The target is a Saliceae protein, the bifunctional inhibitor/plant lipid transfer protein/seed storage helical domain-containing protein.

Target sequence: MEKKIVVAVIAFWLTLSFGSGSTSVANDICTEAMTRLRNCLPFLTTTAPSPSLSCCEAVGWVSQHATTTQDRRDLCKCLKSASLAYKVDPTRAKELPDVCKVSVPVPILPQIDCDKIQ

Starting nanobody, numbered sequentially along the chain: EVQLVESGGGVVQPGGSLRLSCAASGFTFDKHPMSWVRQAPGKGPEWVSSINGKEGFPLYADSVKGRFTISRDNSKNTLYLQMNSLRPEDTALYYCARDVYTEDDIAYDYSSQGTLVTVSS

This is the structural model for those sequences.
Amino acid sequence: MEKKIVVAVIAFWLTLSFGSGSTSVANDICTEAMTRLRNCLPFLTTTAPSPSLSCCEAVGWVSQHATTTQDRRDLCKCLKSASLAYKVDPTRAKELPDVCKVSVPVPILPQIDCDKIQ
Amino acid sequence: EVQLVESGGGVVQPGGSLRLSCAASGFTFDKHPMSWVRQAPGKGPEWVSSINGKEGFPLYADSVKGRFTISRDNSKNTLYLQMNSLRPEDTALYYCARDVYTEDDIAYDYSSQGTLVTVSS
Repeated sequence: MEKKIVVAVIAFWLTLSFGSGSTSVANDICTEAMTRLRNCLPFLTTTAPSPSLSCCEAVGWVSQHATTTQDRRDLCKCLKSASLAYKVDPTRAKELPDVCKVSVPVPILPQIDCDKIQ
Repeated sequence: EVQLVESGGGVVQPGGSLRLSCAASGFTFDKHPMSWVRQAPGKGPEWVSSINGKEGFPLYADSVKGRFTISRDNSKNTLYLQMNSLRPEDTALYYCARDVYTEDDIAYDYSSQGTLVTVSS
């Protein structure tokens, strides 16, 4: 490992040189939301008549953590992919925030244009 | 008869890796979501990771994100868990399970006997 002694303006360009400076992108907001929203699958696939407490807690987490436009767009994309893969019922997905009494800034719909989310 | 048989457990040093396998028989494997669950000594079961059927979409518990990778080979009816960067707190009995959605939550209607993973220095 080589440490540069003095770099004036470029000092804030420093990167740790251990091969890939891999930050865990798996810890992004999408991965965290997906883990929590797993508890909603019985409701979202129409097996359960109502969402569980842990499902509604997950919806609340999404509401609190989707704070930037980029976060909301990222969530939209991953939730769209997951909803298609897990065959989520679109009516249930649309109803979920209201049933949990949570305002969610990101729609959970399979047919949305995520790049237009504000 | 549904059978789930796991293998690949053992003793490993912190920072090490193990790969668990789960051979499935007696059902249409690619139509069922599958999970890995672990139970540490003196604790209840803890969900680790899930993967849906044909599409192979993975989900992970916060405690294992970025370190563990779930996968499935539907042509071999086999579920896998690649465990990297293992820590002492990952020490547990690991078993695979078939997910079933109930009117309350996600449950497991069949599970394997489990394979012990010990992470110790």

All structures and binding effects here are computed predictions, not measurements.

The first variant changes the binder's Ser50 to Met and Asp99 to Tyr. Both original residues engage the target's Arg38, serine through a hydrogen bond and aspartate through a salt bridge. With these replacements, predicted affinity falls sharply. No reliable binding pose emerges, possibly because bulky groups have displaced two of the arginine's polar partners. The starting sequence remains the working design.

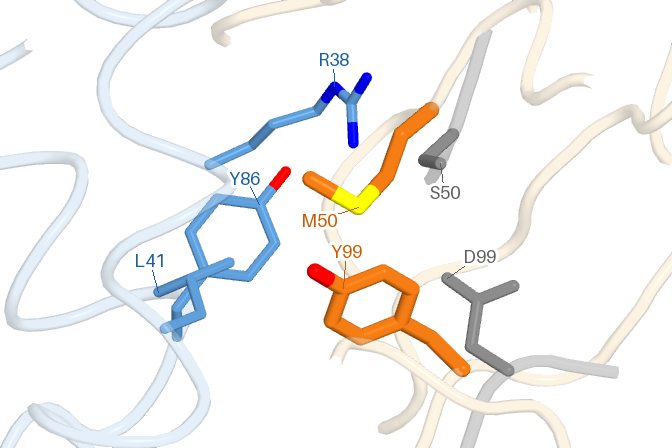
Ser50 to Met and Asp99 to Tyr, with old side chains gray, new ones orange, and the target's Arg38, Leu41 and Tyr86 blue. In every panel, a dashed line is a polar contact in that particular model; only those that persist from model to model count as bonds in the text.

Next come Phe57 to Tyr and Glu103 to Asp. The binder's Phe57 rests against the target's Met34, Ser81, Ala82, Ala85 and Tyr86, while Glu103 only grazes the target loop from Thr47 to Pro49. This form is predicted to perform far worse than the working design. It cannot be placed with confidence, and the pairing hides which replacement is responsible.

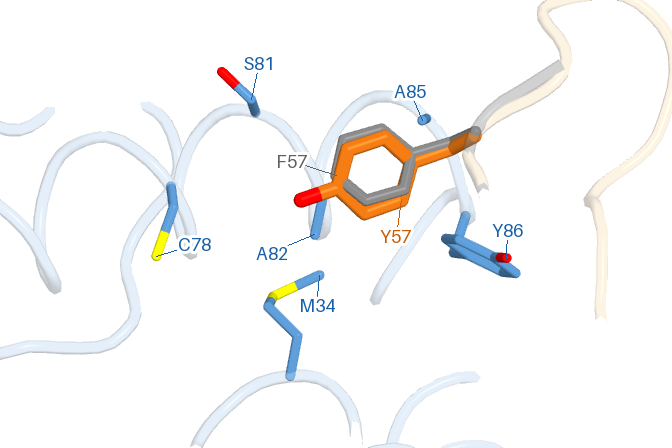
Phe57 to Tyr beside the target's Met34, Ala82, Ala85 and Tyr86.

Another variant pairs Phe57 to Glu, in that same largely nonpolar patch, with Tyr108 to Asp, where the tyrosine brushes the target's Arg38. The binder's modelled hold is much weaker. No convincing pose appears. Burying a charge in place of a ring is a plausible cost, though either replacement could contribute.

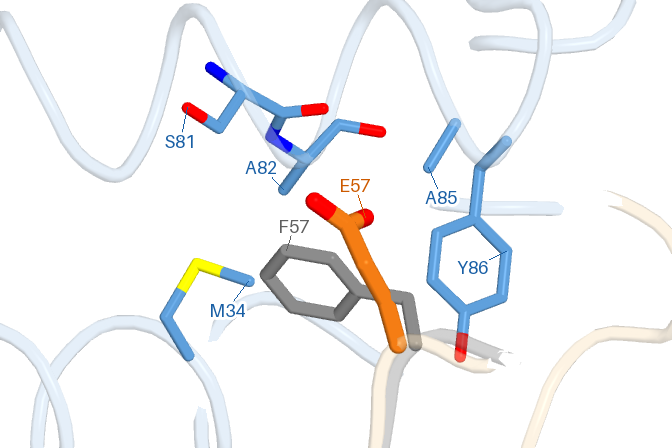
Phe57 to Glu among the target's Met34, Ser81, Ala82, Ala85 and Tyr86.

Ile51 to Tyr and Asn52 to Phe alter two neighbors. Ile51 hardly reaches the target's Tyr86, whereas Asn52 leans on it and hydrogen-bonds to the target backbone at Ala85. Should the binder carry both, its affinity is expected to fall. The pose becomes uncertain, perhaps because two added rings are hard to accommodate here.

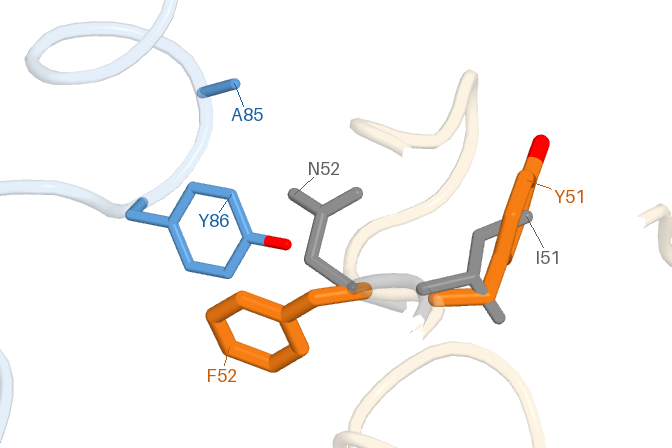
Ile51 to Tyr and Asn52 to Phe near the target's Ala85 and Tyr86.

Phe57 to Tyr now comes alone, adding a hydroxyl to the ring that lies against the target's Met34 and Tyr86. In the prediction it performs on a par with the working design, and it is not kept. Tyrosine preserves the contacts except the one with Met34. This suggests that the earlier paired loss came from Glu103 to Asp, alone or in combination.

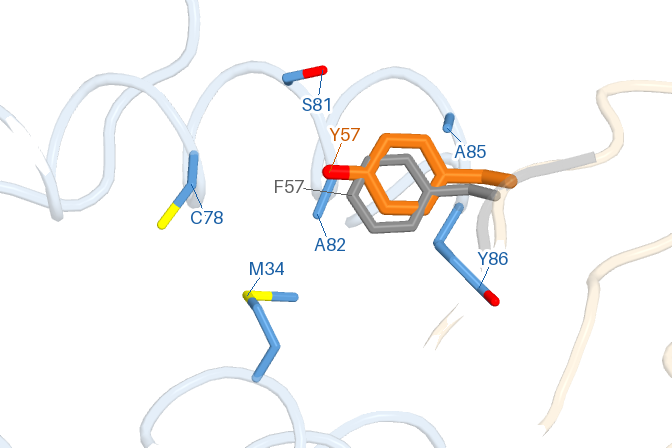
Phe57 to Tyr with the target's Met34, Cys78, Ser81, Ala82, Ala85 and Tyr86.

Asn52 to Gly removes the side chain that meets the target's Ala85 and Tyr86. The predicted hold is stronger, and this variant becomes the working design. The backbone of Gly52 hydrogen-bonds to target Tyr86, and that of binder Gly53 to the backbone of Ala85. The binder's Pro33 and Phe57 gain contacts with target Tyr86 and Cys78, respectively. A closer fit seems to outweigh the losses: binder Ser35 lets go of target Arg38, and binder Glu55 gives up its packing against target Ala85 and its salt bridge to Lys87.

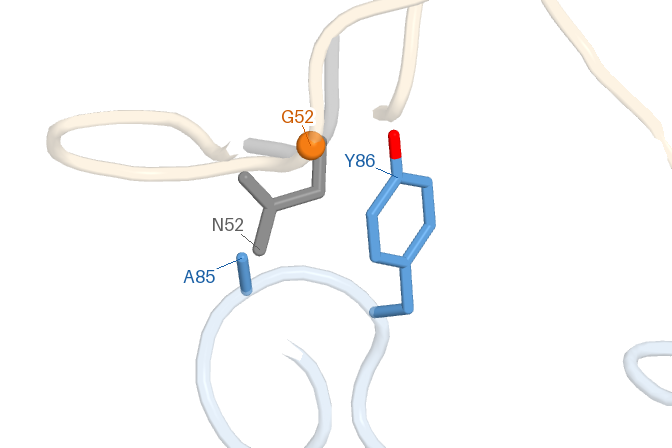
Asn52 to Gly next to the target's Ala85 and Tyr86.

Gly56 to Pro stiffens a binder position that just skims the target's Ala85. With proline there, computed affinity drops. The contact stays marginal, and the binder's Lys65 gains one with target Thr35. The contacts do not explain the loss, but proline may restrict a backbone shape the loop needs.

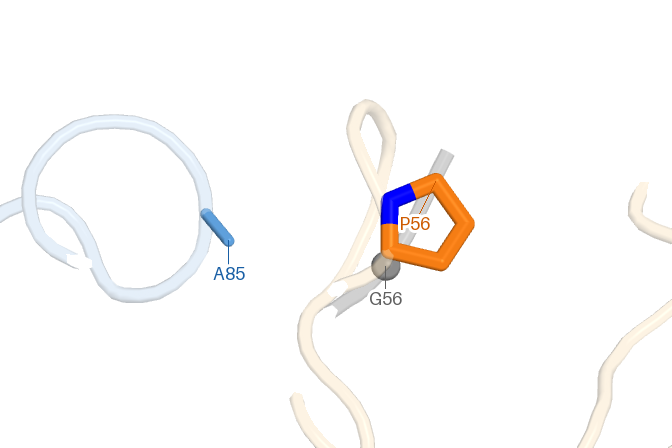
Gly56 to Pro beside the target's Ala85.

Ser50 to Leu is combined with Tyr108 to Phe. In the working design, Ser50 lightly touches the target's Arg38 and Tyr86, and Tyr108 hydrogen-bonds to Arg38. This form is predicted to bind far less well. It has no dependable pose, perhaps because losing both hydroxyls leaves the arginine in overly greasy surroundings.

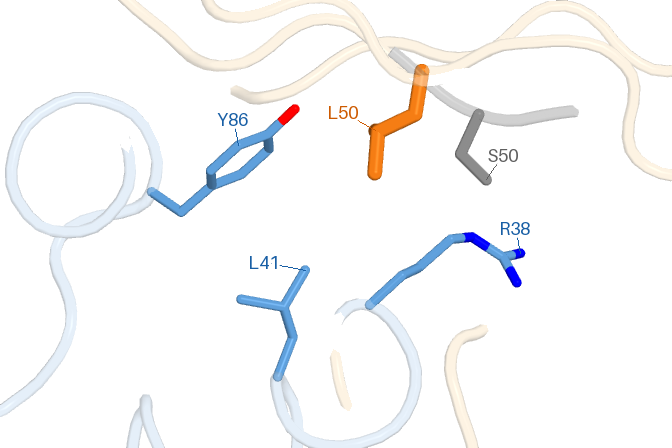
Ser50 to Leu near the target's Arg38, Leu41 and Tyr86.

Glu103 to Trp puts a large ring where the binder grazes the target's Thr47 and Ala48. The modelled hold is weaker. Tryptophan makes only glancing contact with those residues and neighboring Pro49, so the contacts offer no clear explanation.

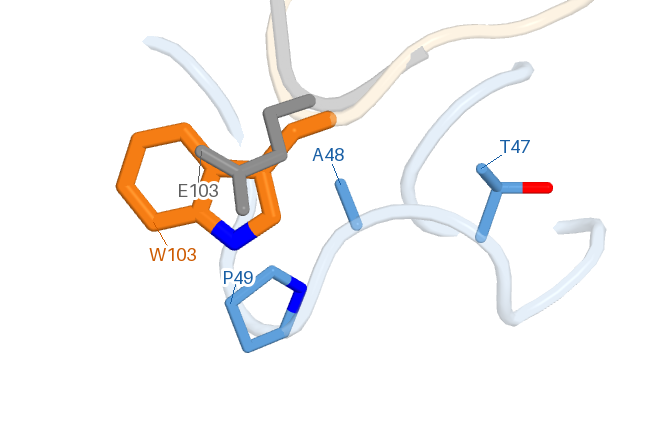
Glu103 to Trp alongside the target's Thr47, Ala48 and Pro49.

The next replacements are Thr102 to Asp and Tyr108 to Val. Thr102 sits at the fringe of the target's Pro42, Thr47 and Ala48, while Tyr108 bonds to target Arg38. Should the binder carry both, its affinity is expected to fall steeply. Aspartate brushes only Pro42, and valine finds no lasting contact. The missing bond to Arg38 is a likely contributor, although its effect is not isolated.

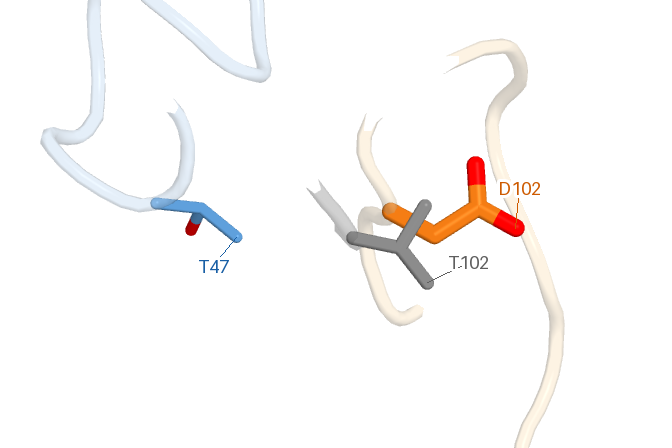
Thr102 to Asp near the target's Thr47.

Gly56 to Thr adds a branched side chain at the edge of the target's Ala85. This form is predicted to perform worse than the working design. Threonine makes no consistent target contact. Since proline also loses ground, glycine's backbone freedom may be what matters here.

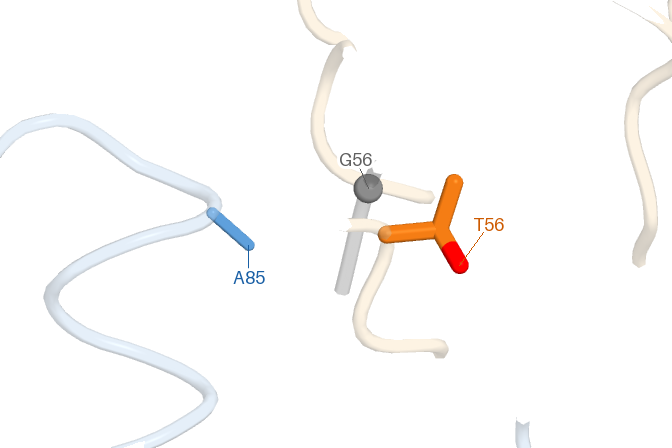
Gly56 to Thr beside the target's Ala85.

Gly52 to Ser arrives with Asp105 to Gly. Gly52 bonds through its backbone to the target's Tyr86, and Asp105 scarcely meets target Pro42. The computed hold is stronger, and both replacements enter the working design. Ser52 keeps the backbone bond and nestles against target Ala85 and Tyr86, while Gly105 stays peripheral. The binder's Glu55 regains its salt bridge to target Lys87 and, along with Phe57, packs against Ala85, though the contacts gained earlier by binder Pro33, Gly53 and Phe57 disappear. Serine may fill the space without crowding it, but neither replacement can take sole credit.

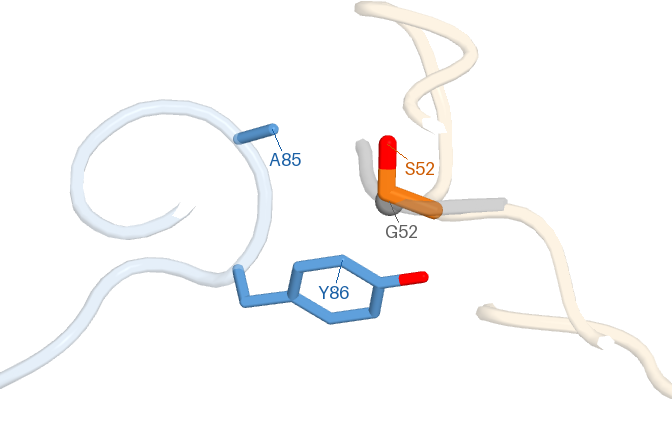
Gly52 to Ser next to the target's Ala85 and Tyr86.

Glu55 to Trp replaces the residue that lies against the target's Ala85 and pairs with its Lys87. With this replacement, predicted affinity falls a long way. No trustworthy pose remains. An earlier variant improved while losing this salt bridge, so tryptophan's bulk may matter as well as the missing charge.

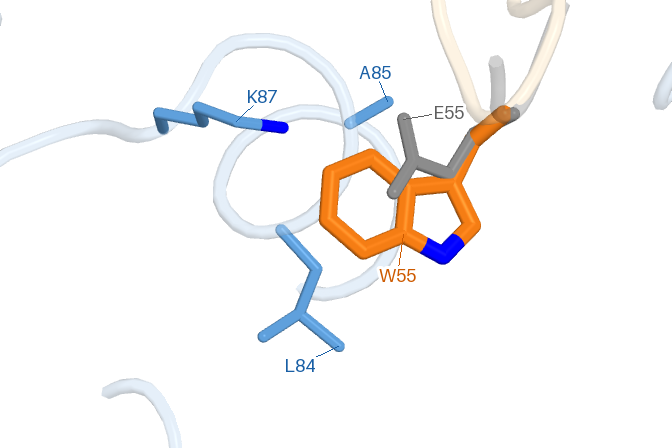
Glu55 to Trp near the target's Leu84, Ala85 and Lys87.

Phe57 to Trp enlarges the ring in the patch around the target's Met34 and Tyr86, and Gly105 to Tyr adds a ring where the binder skims target Pro42. This form fares far worse in the prediction. Yet Trp57 keeps the old contacts, reaches target Cys30 and hydrogen-bonds to Ser81, and binder Ile106 picks up target Leu41. Tyr105 stays marginal. The contacts do not explain the result, a reminder that having more of them need not help.

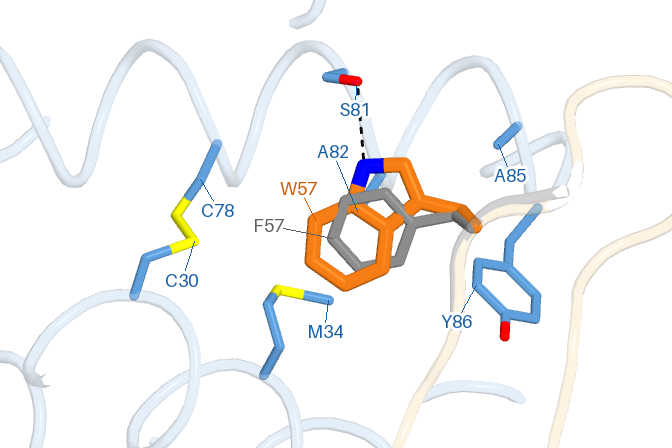
Phe57 to Trp among the target's Cys30, Met34, Ser81 and Tyr86.

Phe57 to Tyr returns in the current working design, where phenylalanine still covers the target's Met34, Ser81, Ala82, Ala85 and Tyr86. The predicted hold is essentially unchanged, and phenylalanine stays. Tyrosine reproduces all those contacts, so its hydroxyl appears to be tolerated without adding anything.

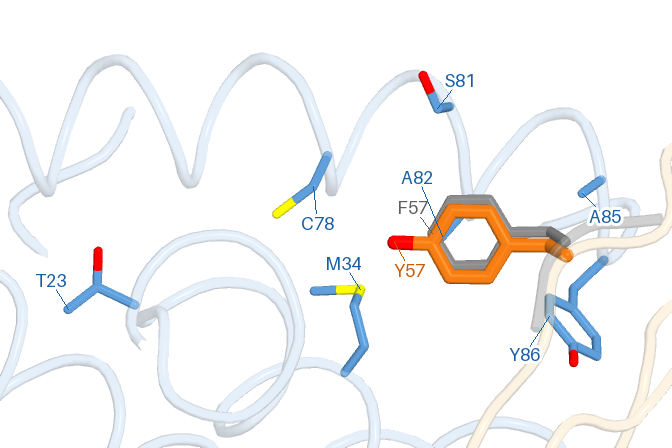
Phe57 to Tyr with the target's Thr23, Met34, Ser81, Ala85 and Tyr86.

Leu59 to Tyr is paired with Gly105 to Val. Leu59 fits against the target's Met34, Arg38 and Tyr86, while Gly105 barely reaches its Pro42. Should the binder carry both, its affinity is expected to drop heavily. The pose is unresolved. Tyrosine may crowd the leucine's site, although both variants that add a side chain at binder position 105 have fared badly.

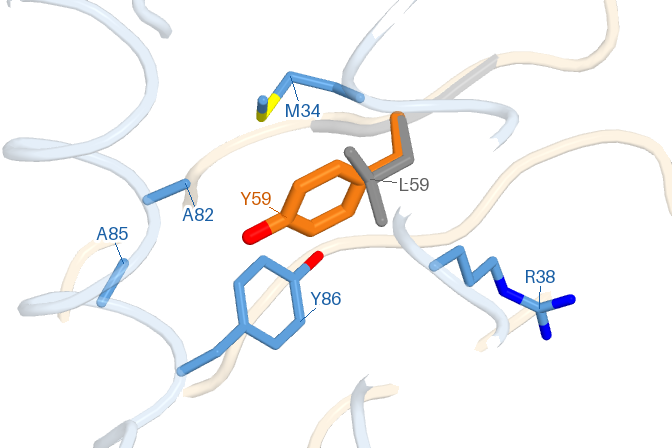
Leu59 to Tyr near the target's Met34, Arg38 and Tyr86.

Leu59 to Asp, on its own, puts a negative charge where leucine meets the target's Met34, Arg38 and Tyr86. This form is predicted to perform far worse than the working design. No credible pose is found. Despite the nearby arginine, the site seems to need nonpolar packing more than an opposite charge.

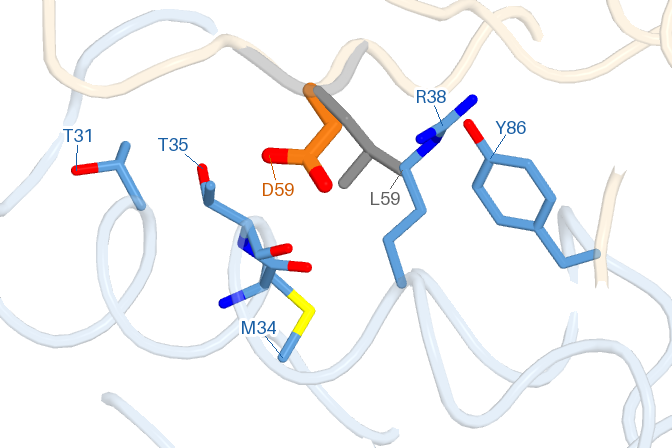
Leu59 to Asp among the target's Met34, Thr35, Arg38 and Tyr86.

Ser50 to Asn and Ile106 to Gln introduce two amides. Ser50 now hydrogen-bonds to the target's Arg38, and Ile106 lies against that arginine and target Pro42. The modelled hold is weaker. Both amides bond to Arg38, and Asn50 also bonds to target Tyr86, but the isoleucine's packing and binder Tyr108's bond to Arg38 are gone. The new hydrogen bonds apparently fail to repay those losses.

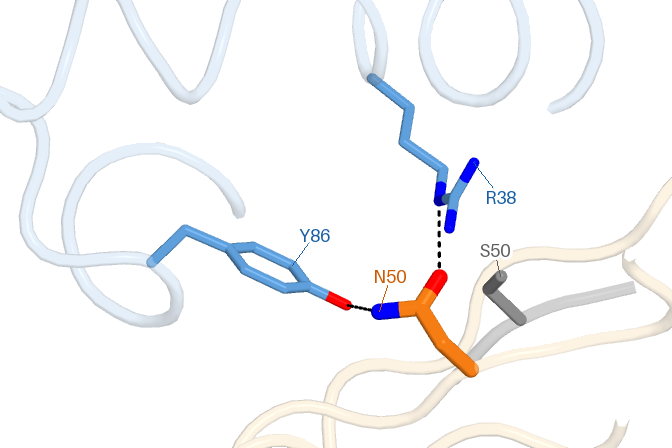
Ser50 to Asn beside the target's Arg38 and Tyr86.

The best design overall differs from the start by Asn52 to Ser and Asp105 to Gly. It is predicted to bind far better than the starting nanobody, and its interface is modelled with confidence.

Final sequence: EVQLVESGGGVVQPGGSLRLSCAASGFTFDKHPMSWVRQAPGKGPEWVSSISGKEGFPLYADSVKGRFTISRDNSKNTLYLQMNSLRPEDTALYYCARDVYTEDGIAYDYSSQGTLVTVSS

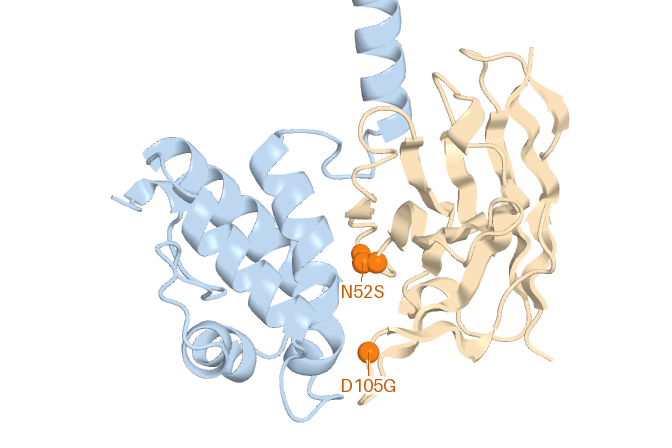
The final complex, with the target pale blue, the binder pale orange and the side chains that differ from the start as orange spheres.

The predictions favor a binder that fits closely around the target's Met34, Ala85 and Tyr86. That means phenylalanine or tyrosine at binder position 57, leucine at 59 and a small residue at 52, with the best result from serine there alongside glycine at 105. Nearby, they favor a flexible glycine at 56 and a glutamate at 55 facing the target's Lys87.

The target's Arg38 appears to want both polar partners and nonpolar cover: hydroxyls from the binder's Ser50 and Tyr108, and packing from its Trp47 and Ile106. The binder's Tyr101 extends the interface over target Leu41, Pro42, Thr45 and Thr47, although neither it nor Trp47 is varied. The predictions argue against negative charges in the nonpolar patch, bulky replacements at binder positions 50, 52 and 55, and trading packing for hydrogen bonds, with the caution that several of these lessons rest on paired replacements.